A binder for this site on a Pseudomonas response regulator had to meet a helical surface of mixed chemistry, where exposed leucines and alanines lay beside a serine, a threonine and a charged glutamate. Covering nonpolar groups is generally favorable, but polar groups that lose their water need new partners. Every structure and binding outcome described here was computed, and none was measured.

Target sequence: MGAGPAVLHVLLVEDDSTLRLLACEAIEALGHRAHACESAEAAEQMLRANAFQVLLSDVGLGGRSGLELARQVRDEYSGMHLVLASGHAVDLTREGLGMARLLPKPYDLAQLSALLGELAK

Starting nanobody sequence: QVQLQESGGGLVQAGGSLRLSCAASGTISSIVVTGWYRQAPGKERELVAGIARSGRTGYADSVKSRFTISRDNAKNTVYLQMNSLKPEDTAVYYCAALVLGDGLAFYWGQGTQVTVSS

The predicted pose of the binder on its target:
Amino acid sequence: MGAGPAVLHVLLVEDDSTLRLLACEAIEALGHRAHACESAEAAEQMLRANAFQVLLSDVGLGGRSGLELARQVRDEYSGMHLVLASGHAVDLTREGLGMARLLPKPYDLAQLSALLGELAK
Amino acid sequence: QVQLQESGGGLVQAGGSLRLSCAASGTISSIVVTGWYRQAPGKERELVAGIARSGRTGYADSVKSRFTISRDNAKNTVYLQMNSLKPEDTAVYYCAALVLGDGLAFYWGQGTQVTVSS
Repeated sequence: MGAGPAVLHVLLVEDDSTLRLLACEAIEALGHRAHACESAEAAEQMLRANAFQVLLSDVGLGGRSGLELARQVRDEYSGMHLVLASGHAVDLTREGLGMARLLPKPYDLAQLSALLGELAK
Repeated sequence: QVQLQESGGGLVQAGGSLRLSCAASGTISSIVVTGWYRQAPGKERELVAGIARSGRTGYADSVKSRFTISRDNAKNTVYLQMNSLKPEDTAVYYCAALVLGDGLAFYWGQGTQVTVSS
């Protein structure tokens, strides 16, 4: 307990620029680092170039879905935490993502704050 | 501990312009993002523009290129310049601030009506 919580490097994937802004600023205000992109394809490029501890992805992305991206991260980047944001109910266990967390939209920042605090332990 | 006061709403014809103002007071150094939400009758609130402490901005697709958000730090005021207004922009516009205190929380203004007539 002597050191503060670990700093998470979060890959944020959100195609809506207002929600992307809000989420990035929230993550950084909480003491973490955010790297944001607007598509699953851009996220894949970021993953190849950088190390991250958390994927925070919208489910409803324009091209490749956030669920598909999360499954790839599950398989290729063991140890990353998976958080999926959705405006609709999603059965993550049926999607093969039972280890992931669901973050309801519209964006619940108190829930995001609590979640990141848990993950940073 | 953050208070937000909107002004600048009103009635305008389609194609016209309005500038909304949001003056902030209280613990303003804790504000992380200031944004403008709007709510039309029977619809949910939507974030239409935001400006971060860093100066980064974001816009909903429906208002991109027509609306501009800006900030005057000396006056602790955020502006929404709304150009080329359409009847579908009719809504109550709320200023909101994302504030970091004991946790992250939003503070809301009272709302200002914008009505765009055809």

Numbering ran sequentially along each chain, without an antibody scheme. In the starting binder, CDR1 residues Val32 and Val33 lay across target Leu22, Glu25 and Ala29. From CDR2, Ala52 rested against target Glu25, Arg56 formed a salt bridge with it, and Tyr59 made a backbone hydrogen bond to target Ser17. Framework Leu47 met target Thr18. CDR3 residues Leu98, Leu100, Leu104 and Phe106 together covered target Leu22, Ala26, Ala29, Leu30 and Leu109. This design was the first lead, and all mutations were made in the binder.

The first mutant combined Val33→Tyr with Gly58→Val and was predicted to be very harmful. Val33 had rested on target Leu22 and Glu25, while Gly58 had grazed target Ser17, Thr18 and Leu21. No reliable binding arrangement emerged. Both mutations added bulk, so crowding was plausible, but neither could be blamed alone.

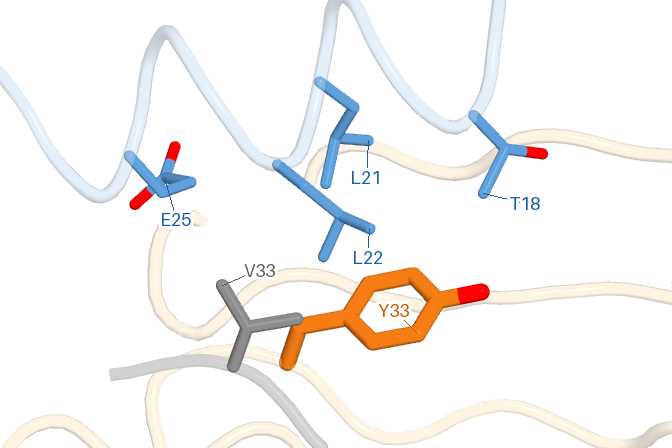
Val33→Tyr is shown beside target Thr18, Leu21, Leu22 and Glu25, with the old side chain gray, the new one orange and target residues blue. Dashes in these pictures mark polar contacts in a single prediction; only those that persist from model to model count as bonds in the text.

Arg56→Glu with Phe106→Pro was predicted to be strongly deleterious. The former put a negative charge where arginine had paired with target Glu25, and the latter removed an aromatic ring from target Leu22 and Leu109. The mutant could not be placed with confidence, which left repulsion, lost packing and a backbone constrained by proline as possible causes.

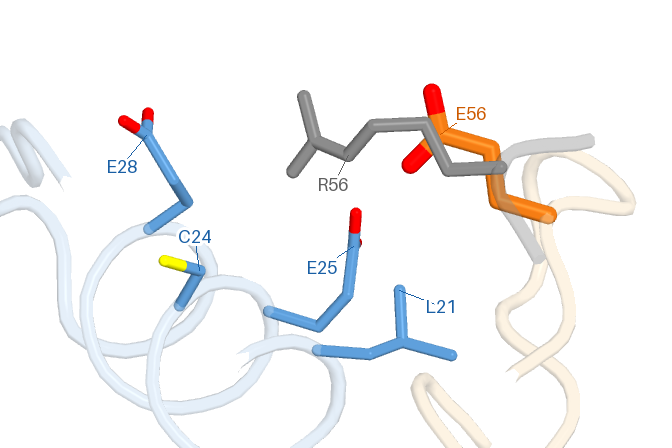
Arg56→Glu is shown with target Leu21, Cys24, Glu25 and Glu28.

Next came Gly50→Asp and Tyr59→Trp, a pair predicted to be very harmful. Gly50 had lightly touched target Leu21, and Tyr59 had supplied the backbone hydrogen bond to target Ser17. Burying a carboxylate beside leucine may have been costly, but there was no dependable model of the mutant complex to check.

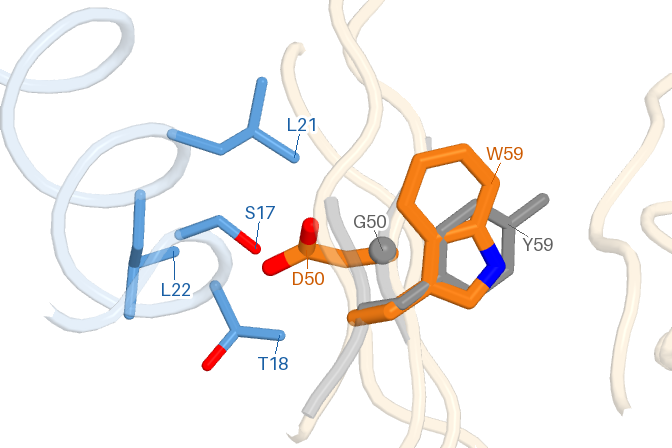
Gly50→Asp and Tyr59→Trp are laid onto the earlier design's pose, near target Ser17, Thr18, Leu21 and Leu22.

Val33→Leu together with Tyr59→Thr was predicted to be beneficial. Leu33 kept valine's contacts with target Leu22 and Glu25 and also reached Leu21. Thr59 preserved the backbone hydrogen bond to target Ser17, which therefore did not require an aromatic ring. Leucine's longer reach was a likely contributor, although the mutations were not separated. Both were carried into the current lead.

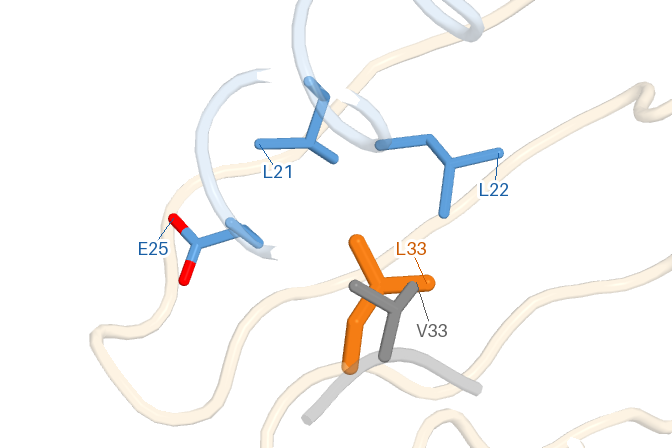
Val33→Leu is shown against target Leu21, Leu22 and Glu25.

The mutant carrying Ile51→Val and Phe106→Leu was predicted to be neutral. Either residue at 51 only brushed target Leu21. Leu106 gave up the ring's packing against target Leu22 and Leu109, retaining just a light touch on the latter. The contacts did not explain why that loss was tolerated, and neither mutation was kept.

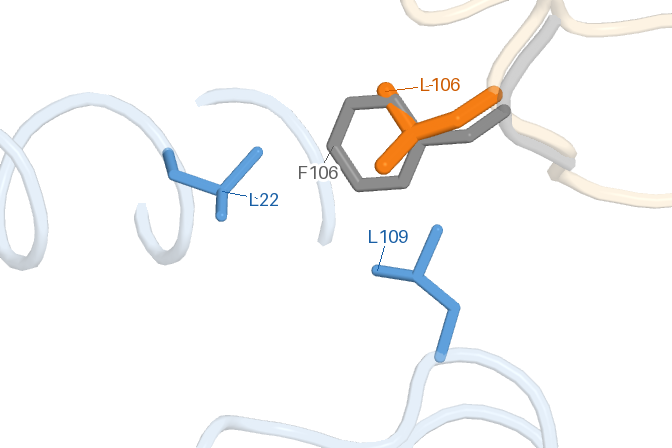
Phe106→Leu is shown near target Leu22 and Leu109.

Pairing Leu33→Tyr with Gly58→Pro was predicted to be severely deleterious. Leu33 had fitted against target Leu21, Leu22 and Glu25, whereas the mutant had no credible placement. Tyrosine at 33 had now fared badly twice, but each time alongside a replacement of Gly58, so either position could have been responsible.

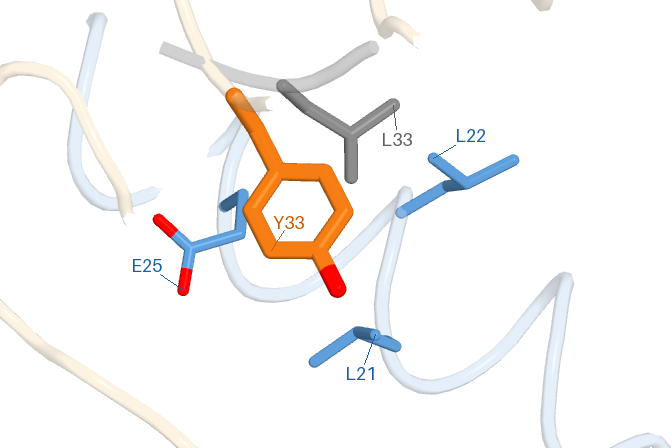
Leu33→Tyr is shown with target Leu21, Leu22 and Glu25.

The reversion Leu33→Val, joined by Leu104→Asn, was predicted to be very harmful. The binder shifted, taking residue 33 from target Leu21, Leu22 and Glu25 over to Leu109. Leu104 had covered target Ala26, Leu30 and Leu109; Asn104 kept only Leu30 and made a backbone hydrogen bond to target Ser113. Binder Leu100 and Phe106 left target Ala29 and Leu22, respectively. A polar amide probably suited this nonpolar patch poorly, though its effect was not isolated.

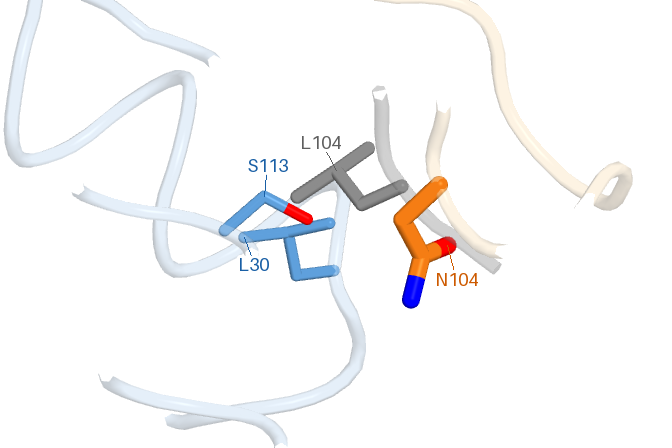
Leu104→Asn is shown near target Leu30 and Ser113, with the old binder laid onto the new pose.

On its own, Phe106→Val was predicted to be strongly deleterious. Valine lost target Leu22 and scarcely reached Leu109, while binder Val32 and Leu100 both came away from target Ala29. Since leucine had been tolerated at 106, an aromatic ring did not seem essential. Valine was perhaps too short, or branched too near the backbone.

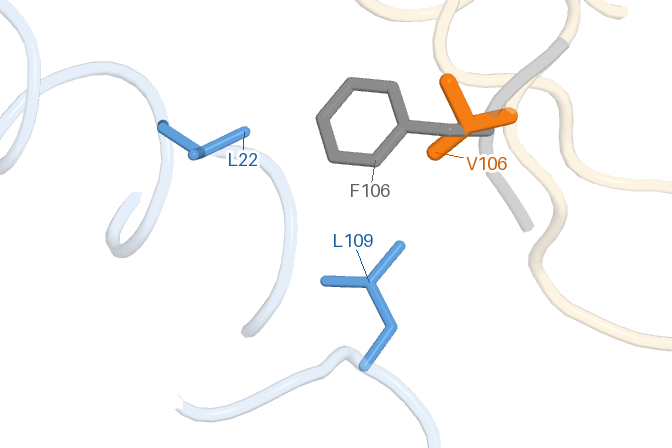
Phe106→Val is shown beside target Leu22 and Leu109.

Gly50→Leu with Phe106→Trp was predicted to be helpful. Where glycine had grazed target Leu21, Leu50 packed against Leu22, and Trp106 maintained contact with target Leu22 and Leu109. Elsewhere, binder Leu33 lost target Leu21 and binder Leu104 lost target Leu109. Fuller burial of target Leu22 may have outweighed those losses, with the credit belonging to the pair. This mutant became the current lead.

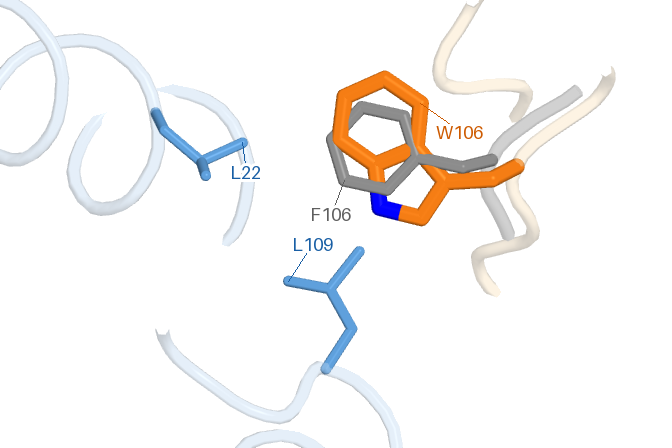
Phe106→Trp is shown with target Leu22 and Leu109.

The single mutation Arg56→Asn was predicted to be harmless but offered no gain, and it was not retained. In the model of the current lead, Arg56 merely skimmed target Leu21 and lacked its original salt bridge. Asparagine made the same faint contact, so there was apparently little to lose.

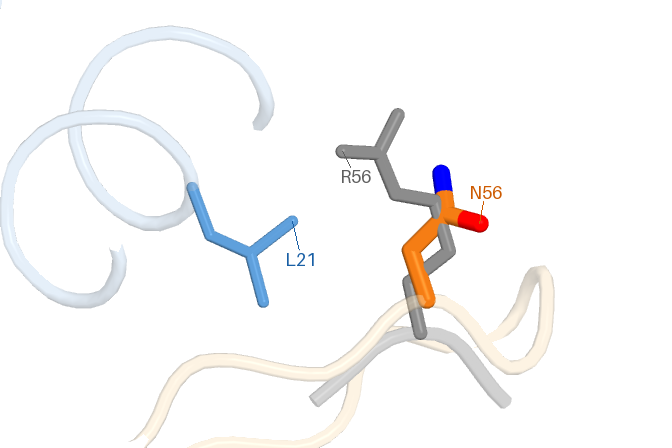
Arg56→Asn is shown next to target Leu21.

Val32→Gln was predicted to be harmful. Valine had lain against target Glu25 and Ala29, but glutamine held only Ala29, and binder Trp106 lost its packing on target Leu109. A long, polar side chain seemed to fit this part of the helix less well than a compact, nonpolar one.

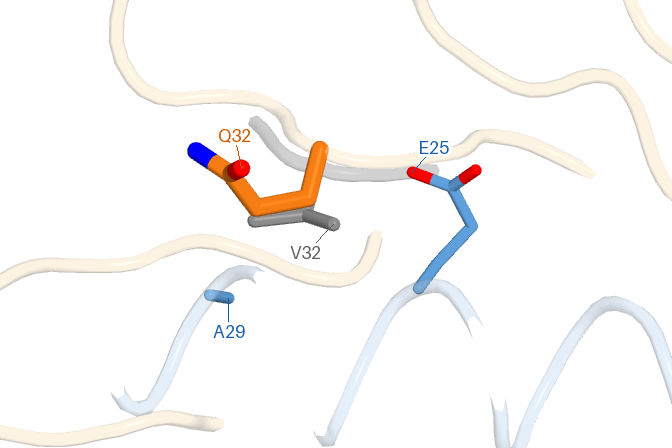
Val32→Gln is shown with target Glu25 and Ala29.

Combining Leu50→Phe and Leu104→Ile gave a mutant predicted to be highly deleterious. Phe50 spread beyond target Leu22 to Leu21 and Glu25, while Ile104 kept target Leu30 and exchanged Ala26 for Ser113. The binder moved: its Leu47 gained target Leu22, but Trp106 lost that residue and Val32 lost target Glu25. The new contacts may have come at the expense of better ones.

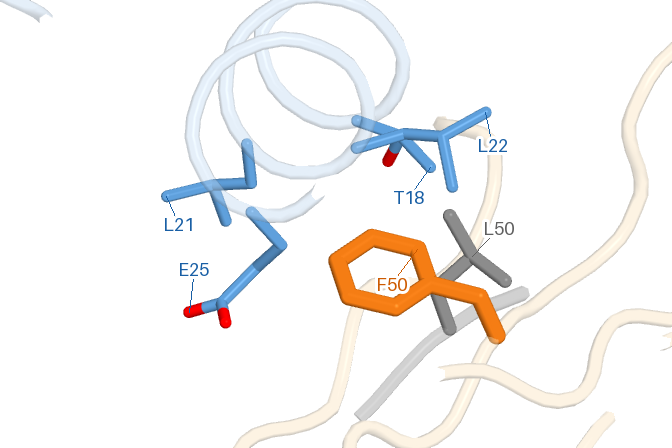
Leu50→Phe is shown among target Thr18, Leu21, Leu22 and Glu25.

Val32→Ala plus Leu100→Ile was predicted to be deleterious. Alanine lost target Ala29 and only just reached Glu25, whereas Ile100 met target Ala29 as leucine had. The contacts pointed toward the shortened side chain at 32, without excluding a cost at 100.

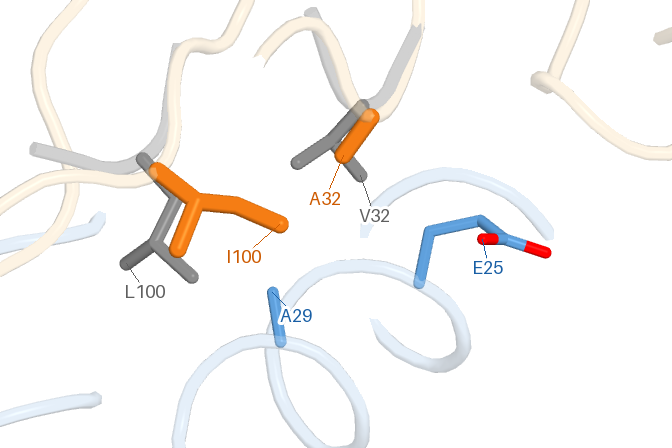
Val32→Ala and Leu100→Ile are shown by target Glu25 and Ala29.

Together, Thr59→Ala and Leu104→Ile were predicted to be harmful. Thr59 had only light contact with target Ser17 and Thr18 in the current lead, and Ala59 formed a backbone hydrogen bond to Thr18. Ile104 added target Leu109 to Ala26 and Leu30, and binder Leu98 gained target Ala26. These apparent gains did not account for the outcome.

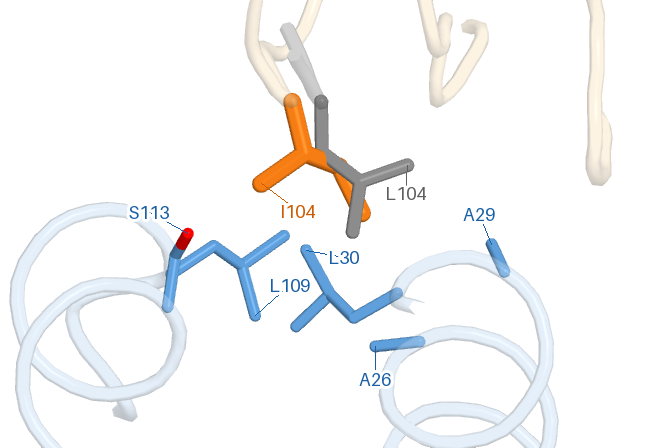
Leu104→Ile is shown with target Ala26, Ala29, Leu30, Leu109 and Ser113.

Thr57→Tyr was predicted to be neutral. Despite its size, tyrosine brushed target Leu21 as lightly as threonine had, suggesting a peripheral position. Binder Leu33 regained its contact with target Leu21, but the mutation was not carried forward.

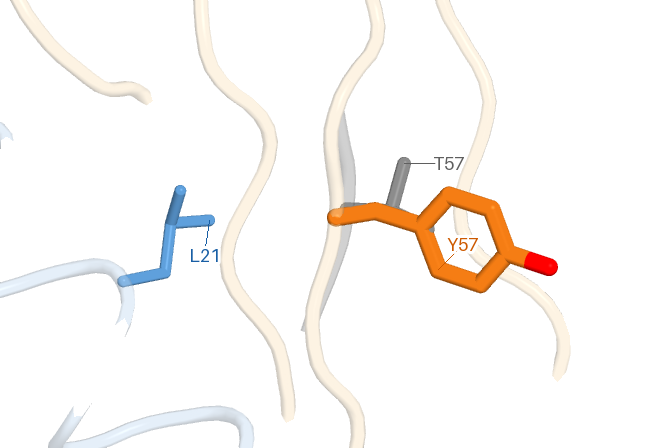
Thr57→Tyr is shown beside target Leu21.

Gly58→Ala was predicted to be beneficial. One added methyl group turned glancing contacts with target Ser17, Thr18 and Leu21 into close packing, probably by filling a small gap. Such a gap might not have accommodated the valine or proline tried earlier, although both had been accompanied by Tyr33. Ala58 joined the current lead.

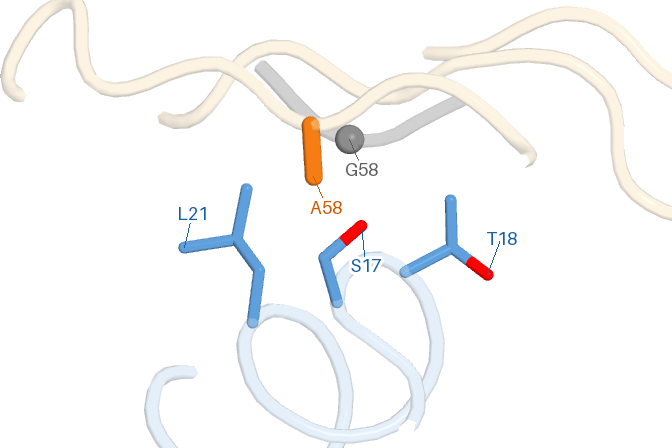
Gly58→Ala is shown against target Ser17, Thr18 and Leu21.

The best design overall carried Val33→Leu, Gly50→Leu, Gly58→Ala, Tyr59→Thr and Phe106→Trp. Together these were predicted to be highly beneficial relative to the start, and the interface was modelled with confidence.

Final sequence: QVQLQESGGGLVQAGGSLRLSCAASGTISSIVLTGWYRQAPGKERELVALIARSGRTATADSVKSRFTISRDNAKNTVYLQMNSLKPEDTAVYYCAALVLGDGLAWYWGQGTQVTVSS

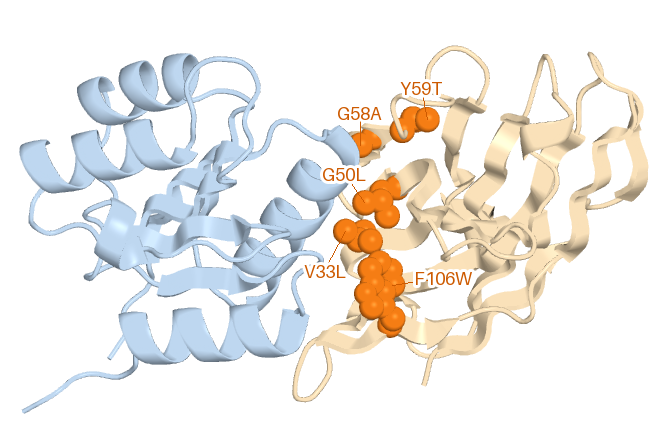
The whole final complex is shown with the target pale blue, the binder pale orange and the side chains that differ from the start as orange spheres.

The predictions favored a binder that enclosed target Leu22 with nonpolar side chains, here Leu33, Leu50 and Trp106. Position 106 appeared to need at least a leucine's reach. Binder Leu98, Leu100 and Leu104 extended the cover over target Leu109, Ala29, Ala26 and Leu30. Fit mattered at the smaller positions too, with valine preferred to alanine or glutamine at 32, and alanine to glycine at 58. The final model also had a backbone hydrogen bond from binder Thr59 to target Ser17 and a salt bridge from binder Arg56 to target Glu25, though that arginine had been replaceable in an earlier lead.

The predictions argued most directly against binder Val106 and Gln32. On the weaker evidence of paired mutations, they also disfavored aromatic bulk at 33 or 50, acidic residues at 50 or 56, proline at 58 or 106, valine at 58, and asparagine or isoleucine at 104. Overall, they favored nonpolar side chains sized to the available space, which added packing without displacing the binder.